# Shaping a minibinder for a Demequina acetyltransferase

A tryptophan sits on a helix studded with acidic side chains in the ribosomal-protein-alanine N-acetyltransferase from Demequina, our target. Its sequence here may cover just one domain. Every structure and binding effect below is calculated, with nothing measured.

Target: MTLETARLLLRPFTTDDAADVHVYASDPAVCRFTDWGPNSTEDTDAWIEVAADAGSPAHWAITLKEDTVGSAGRIPAGTVVGGVGVYGEDRGPLDATPDIRELGWVVRRDLWGRGIATEAVHAVIEALREDDALEQVHARCRPEHKASAKVMAHLGLALDRRVENDIERDGRWMHSDLYVLTLTR

Starting binder: MRFDPWRLALHFAAFLKRRGAFRRVALRGPYIYVDGDIRVNIRQIPEAPPEIRRAFEEFLREYR

Here is the predicted structure of the unmutated complex.
């Protein structure tokens, strides 16, 4: 299963994607506000092993349809430049709330500020609208992560509430802001 | 070796997938989802079902 946008092809991850994934997954700037990383090569290999599942919508690889100029130079067509995770499948993590999916995303640093995350996540949301059982899409970010909040706004998600002590990193508990989009048909 | 919760969950999820005992293994930060119905926080393994606890013991013994 694939999703196509103006600039992107979204597809399942494969084990051949490890090197491309490692570019962003090992970057401390990319991982500043995440609940994972930065990855060692062993971490990236382990993640690919979990994520590579043909036909599963749990993890979408964001790939470029054409050669693209980023802030650190040219990136070839076909490069995996990030991902979109979809959580809360039928038997998923949101406390058996089958009408809700939560999304997470990441884009490599040299493509920030170009609308890539918004474009990719929008395509995933539009695909989710095809499931009549889904009522809402959720996403969360650290309150201080302004770039993520802008992506939420562009996607039409509205701030719903603060989740206190949501994420533990380096022995510290951090808050998240939870954003919600009610799906219309 | 120091294991942050997210890294430990990641490598345990990969271990579970390799063993093939579960049809689905998914990962979100420190949380592992097994067969879609079981959510296991890596910090709460003692409270997990017996097969998950046994798998974790095997995981900790493995030197790969």

The 64-residue binder lays its first helix against that target helix, while its strands reach neighbouring strands and loops. Each round mutates the template, meaning the best binder so far.

## Round 1: p.Ile32Val

Binder Ile32, in the second strand, has no lasting target contact. What does p.Ile32Val do to affinity?

Prediction: It leaves affinity about unchanged.

Valine also makes no steady contact. The pose shifts, bringing binder Ala14, Lys17 and Ala26 against target Glu49, Asp53 and Pro57, but the template stays.

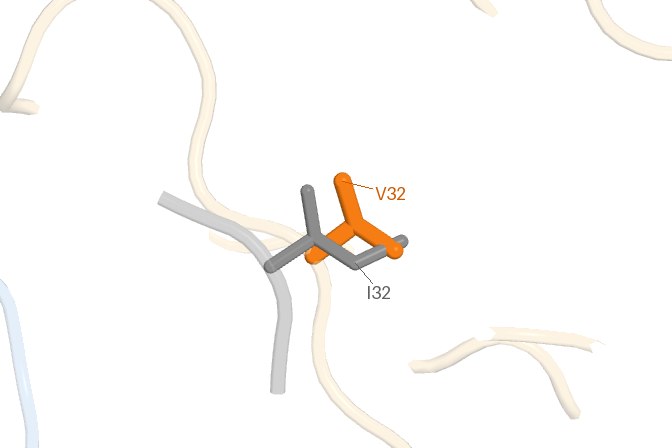
The p.Ile32Val site, with the old side chain gray and the new one orange; target residues, blue in these close-ups, are too distant to appear. Here and below, any dashes link polar atoms that lie close in one sampled model; the discussion ignores those that don't recur across predictions.

## Round 2: p.Arg2Tyr

Binder Arg2, in the opening loop, holds no steady contact. Does p.Arg2Tyr weaken or strengthen binding?

Prediction: Neither; binding holds steady.

Tyrosine finds no partner either, though binder Pro30 now meets target Asp35. The mutation is left behind.

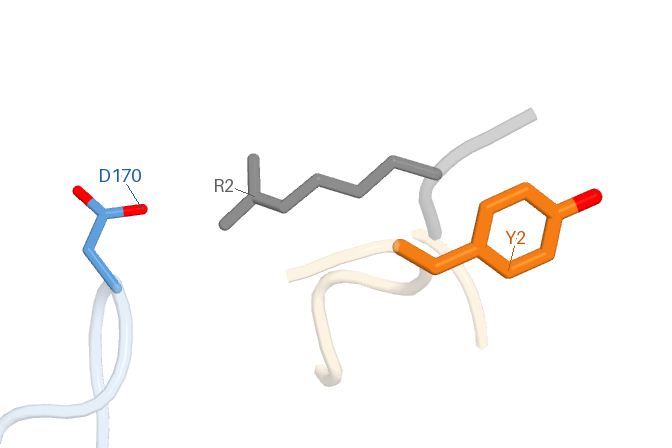
The p.Arg2Tyr site with target Asp170.

## Round 3: p.Ala13Leu

Binder Ala13, in the first helix, grazes target Val50. Where does the p.Ala13Leu variant stand relative to the template?

Prediction: Far behind.

No reliable binding pose emerges. Leucine may be too bulky for the space beside the target helix.

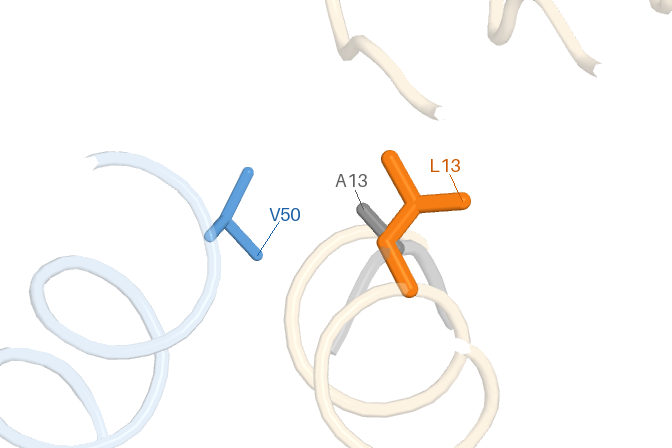
The p.Ala13Leu site with target Val50.

## Round 4: p.Arg7Met

Binder Arg7, in the first helix, packs and forms a salt bridge with target Asp43, and hydrogen-bonds to the target's Pro38 backbone. Would p.Arg7Met make a stronger or weaker binder?

Prediction: Much weaker.

The complex cannot be modelled confidently. Methionine is long but neutral, suggesting that length cannot replace the charge pairing.

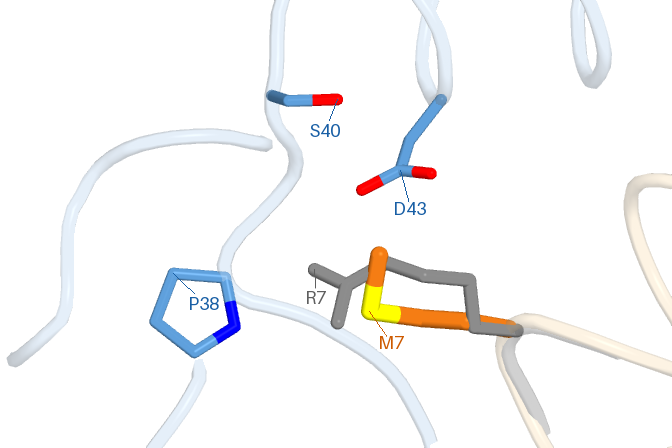
The p.Arg7Met site with target Pro38, Ser40 and Asp43.

## Round 5: p.Gly29Ser

Binder Gly29, in the loop after the first strand, brushes target Asp35. Does p.Gly29Ser impair binding?

Prediction: Yes, severely.

The variant has no dependable pose. Glycine allows backbone angles that other residues resist, and this turn may need them.

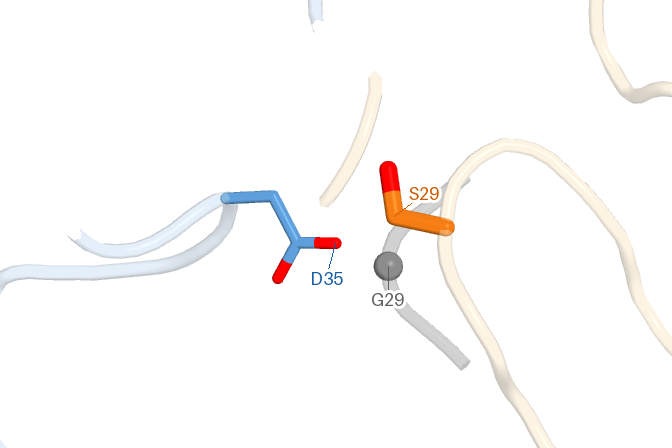
The p.Gly29Ser site with target Asp35.

## Round 6: p.Arg7Glu

Binder Arg7 still engages target Asp43 and Pro38. What does reversing its charge with p.Arg7Glu do to affinity?

Prediction: It lowers affinity sharply.

No convincing pose is found. Glutamate cannot form the salt bridge and probably repels the target's aspartate.

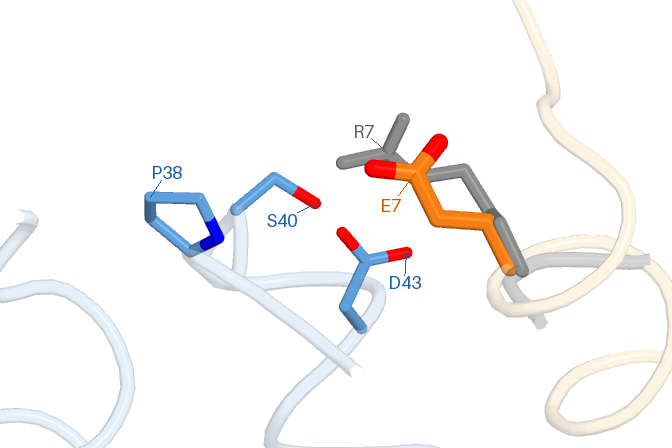
The p.Arg7Glu site with target Pro38, Ser40 and Asp43.

## Round 7: p.Trp6Arg, p.Arg39Trp and p.Arg43Lys

Binder Trp6, in the first helix, rests on target Trp36, Gly37 and Asp43. The binder's third-strand Arg39 skims target Pro93, and its loop residue Arg43 pairs with target Glu168. Do these three mutations weaken or strengthen binding?

Prediction: They weaken it.

The pose shifts. Binder Arg6 hydrogen-bonds to the target's Asp35 backbone but lies against the like-charged target Arg169. Binder Trp39 has no steady partner, and Lys43 only grazes target Glu168. Lost aromatic packing may matter, but no single mutation can be blamed.

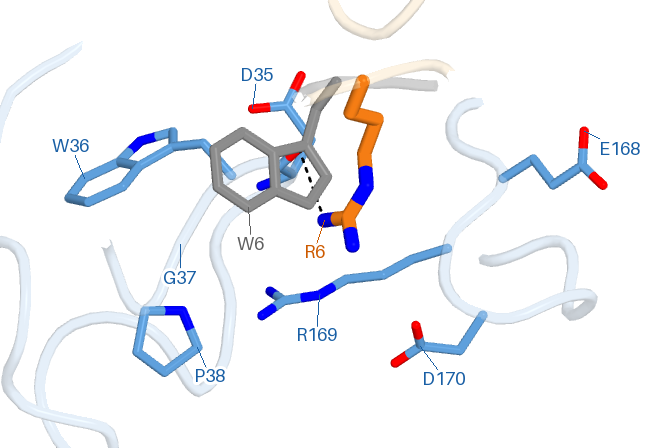
The p.Trp6Arg site, with target residues including Asp35, Trp36 and Arg169.

## Round 8: p.Leu27Val

Binder Leu27, in the first strand, lightly touches target Trp47, Val50, His59 and Tyr87. Where does p.Leu27Val place the binder relative to the template?

Prediction: Ahead, so it becomes the template.

Valine keeps the same light contacts, which leaves the gain unexplained. Its branched shape may suit the strand better.

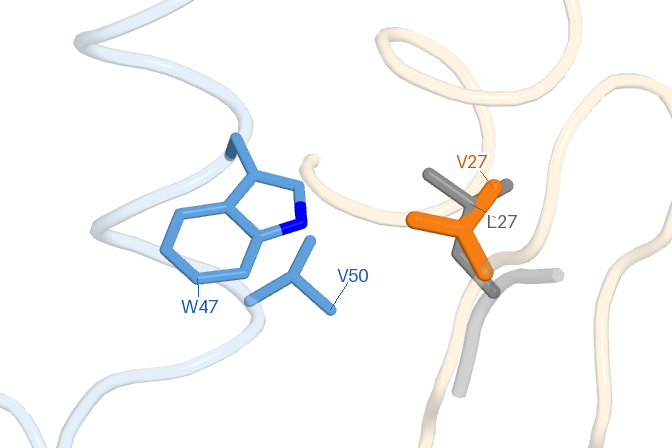
The p.Leu27Val site with target Trp47 and Val50.

## Round 9: p.Arg7Lys

Binder Arg7 links target Asp43 and the Pro38 backbone. Would p.Arg7Lys give a stronger or weaker binder?

Prediction: Neither; it is comparable, and the template stays.

Lysine keeps the packing and salt bridge but loses the backbone hydrogen bond, while binder Trp6 adds contacts with target Pro38 and Asn39. Positive charge appears to be what counts.

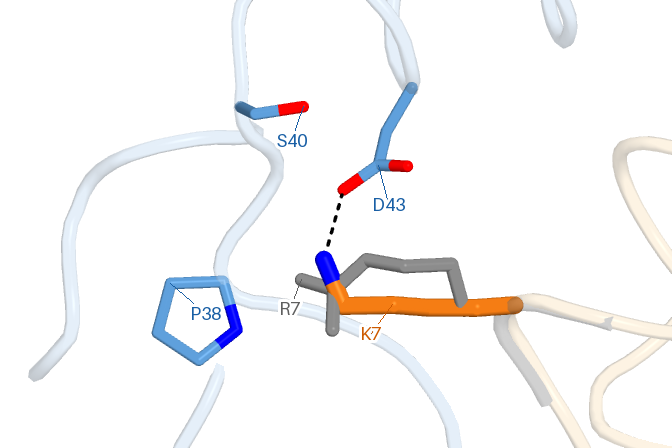
The p.Arg7Lys site with target Pro38, Ser40 and Asp43.

## Round 10: p.Arg7Ser

The template retains Arg7 against target Asp43 and Pro38. Does p.Arg7Ser impair binding?

Prediction: Yes, greatly.

No trustworthy pose remains. Serine is polar but short and neutral, reinforcing the inference that this position needs a positive charge.

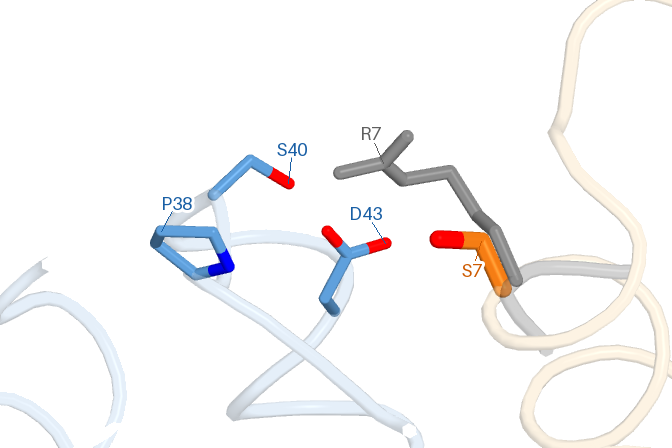
The p.Arg7Ser site with target Pro38, Ser40 and Asp43.

## Round 11: p.Arg28Met

Binder Arg28, in the first strand, lies against target Tyr87 and Glu102, forming a salt bridge with the latter near the like-charged target Arg140. What does p.Arg28Met do to affinity?

Prediction: It lowers affinity.

Methionine keeps only the contact with target Tyr87. The salt bridge seems worth more than relief from the nearby positive charge.

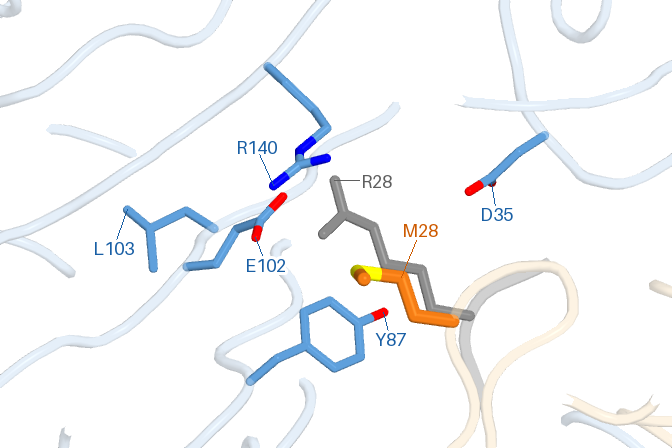
The p.Arg28Met site, with target residues including Tyr87, Glu102 and Arg140.

## Round 12: p.Ala26Glu

Binder Ala26, in the first strand, just reaches target Val50 and His59. Does p.Ala26Glu weaken or strengthen binding?

Prediction: It strengthens binding and joins the template.

Glutamate hydrogen-bonds to target His59, which alanine's methyl group cannot do, and this probably explains the gain. Binder Ala14 and Tyr31 also settle against target Glu49 and Arg91, respectively.

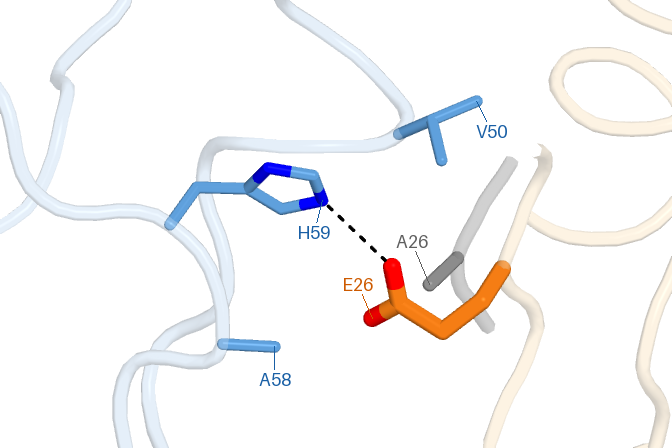
The p.Ala26Glu site with target Val50, Ala58 and His59.

## Round 13: p.Met1Gly

Binder Met1, at the chain's tip, has no stable target contact. Where does the p.Met1Gly variant stand against the template?

Prediction: Ahead, and the mutation carries forward.

Glycine has no steady contact either. Binder Lys17 gains a hydrogen bond to the target's Val50 backbone, but the contacts reveal no clear link to the mutation.

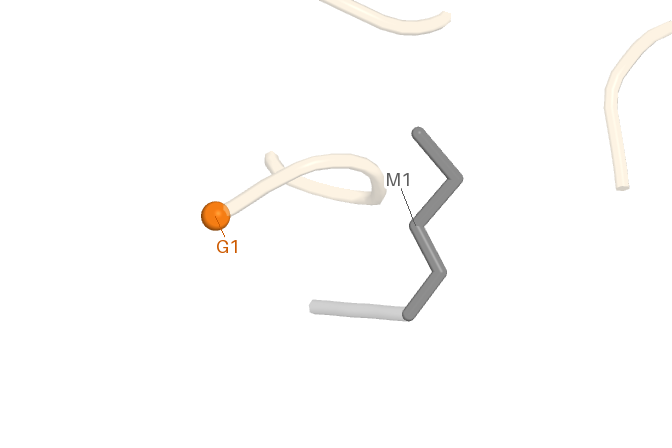
The p.Met1Gly site, with no target residue near enough to draw.

## Round 14: p.Leu10Phe, p.Arg24Pro and p.Arg43Asp

Binder Leu10, in the first helix, nestles against target Asp43, Ala46 and Trp47. The binder's loop residues Arg24 and Arg43 form salt bridges with target Asp95 and Glu168, respectively. Would mutating all three give a stronger or weaker binder?

Prediction: Far weaker.

No credible pose appears. Phenylalanine could crowd the helix, proline removes a charge and constrains its loop, and aspartate could repel target Glu168. Their effects cannot be separated.

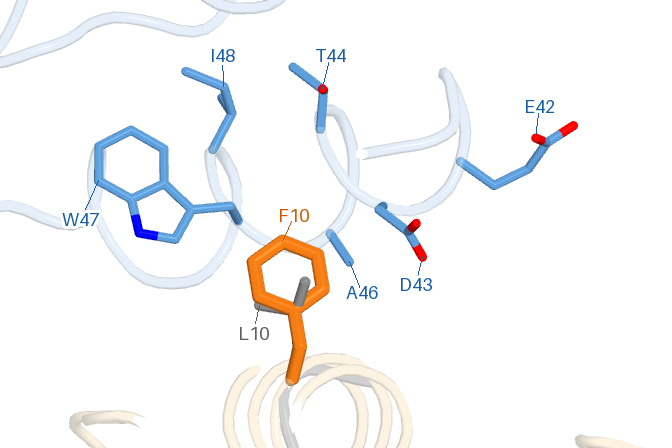
The p.Leu10Phe site, with target residues including Asp43, Ala46 and Trp47.

## Round 15: p.Val25Pro

Binder Val25, in the first strand, lightly contacts target Val50. Does p.Val25Pro impair binding?

Prediction: No; binding is about the same, and the template stays.

Proline keeps that light touch. Binder Lys17 gains hydrogen bonds to the backbone of target Glu49 and Ala52, while binder Arg7 loses its bond to target Pro38 and Arg24 its bridge to target Asp95. These and other changes may cancel out.

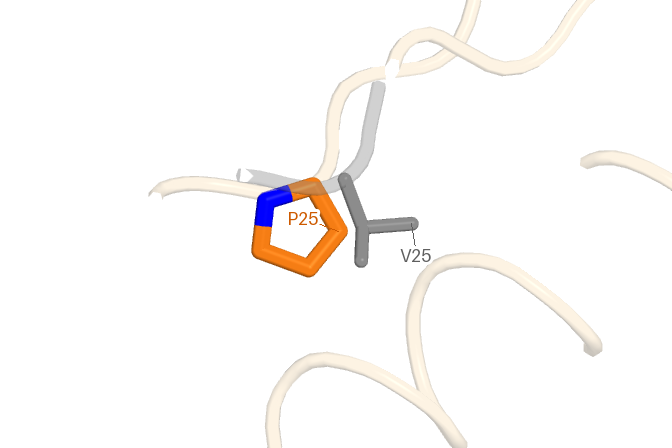
The p.Val25Pro site, with no target residue near enough to draw.

## Round 16: p.Pro30Asn, p.Arg43Pro and p.Ala55Leu

Binder Pro30, in a loop, and Ala55, in the second helix, lack steady target contacts. Binder Arg43 pairs with target Glu168. What do these mutations together do to affinity?

Prediction: They raise it, and all three are kept.

Binder Asn30 hydrogen-bonds to the target's Glu168 backbone, Pro43 only skims that glutamate, and Leu55 has no steady target partner. Binder Lys17 loses its bond to target Val50. The new hydrogen bond may help, but the credit belongs to the group.

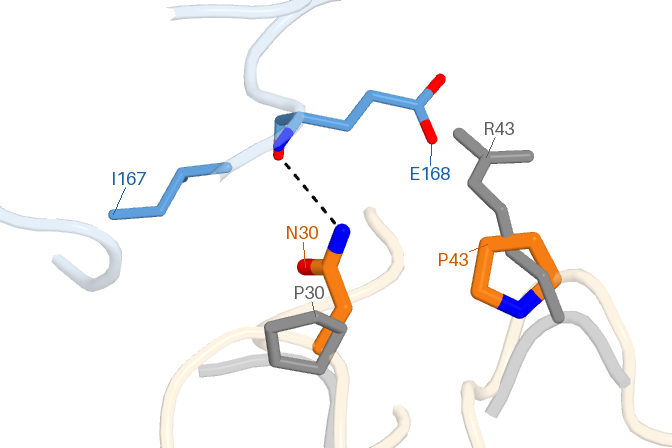
The p.Pro30Asn and p.Arg43Pro sites with target Ile167 and Glu168.

## The resulting binder

The best design carries p.Met1Gly, p.Ala26Glu, p.Leu27Val, p.Pro30Asn, p.Arg43Pro and p.Ala55Leu. It has a confidently modelled interface and is predicted to bind far better than the start.

Final binder: GRFDPWRLALHFAAFLKRRGAFRRVEVRGNYIYVDGDIRVNIPQIPEAPPEIRRLFEEFLREYR

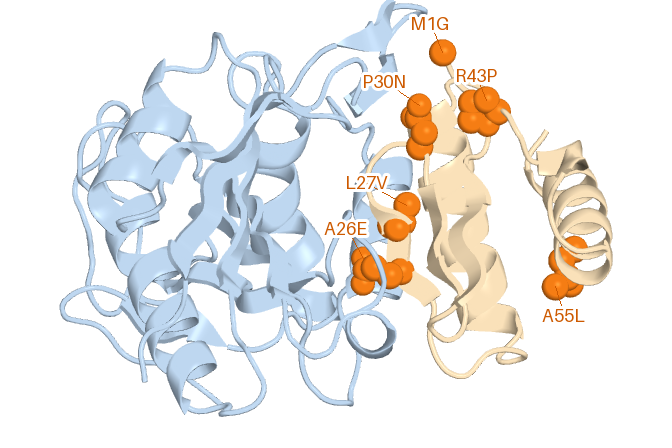
The final complex, with the target pale blue, the binder pale orange and the changed side chains as orange spheres.

## What this target wants

The predictions favor positive side chains facing the target's acids: arginine or lysine at binder position 7 for target Asp43, and arginine at 28 for target Glu102. Binder Trp6 and Leu10 supply packing around target Trp36 and Trp47, though neither was mutated alone. Binder His11, Ala14, Lys17 and Arg18 extend the contact along the target helix.

On the binder's first strand, the models prefer glutamate at 26, hydrogen-bonding to target His59, and compact valine at 27 beside target Val50. Asparagine at binder position 30 has support only within its group, which also shows that the salt bridge to target Glu168 can be given up.

The predictions argue against neutral or acidic residues at binder position 7, losing the charge at 28, adding bulk at Ala13 and replacing Gly29.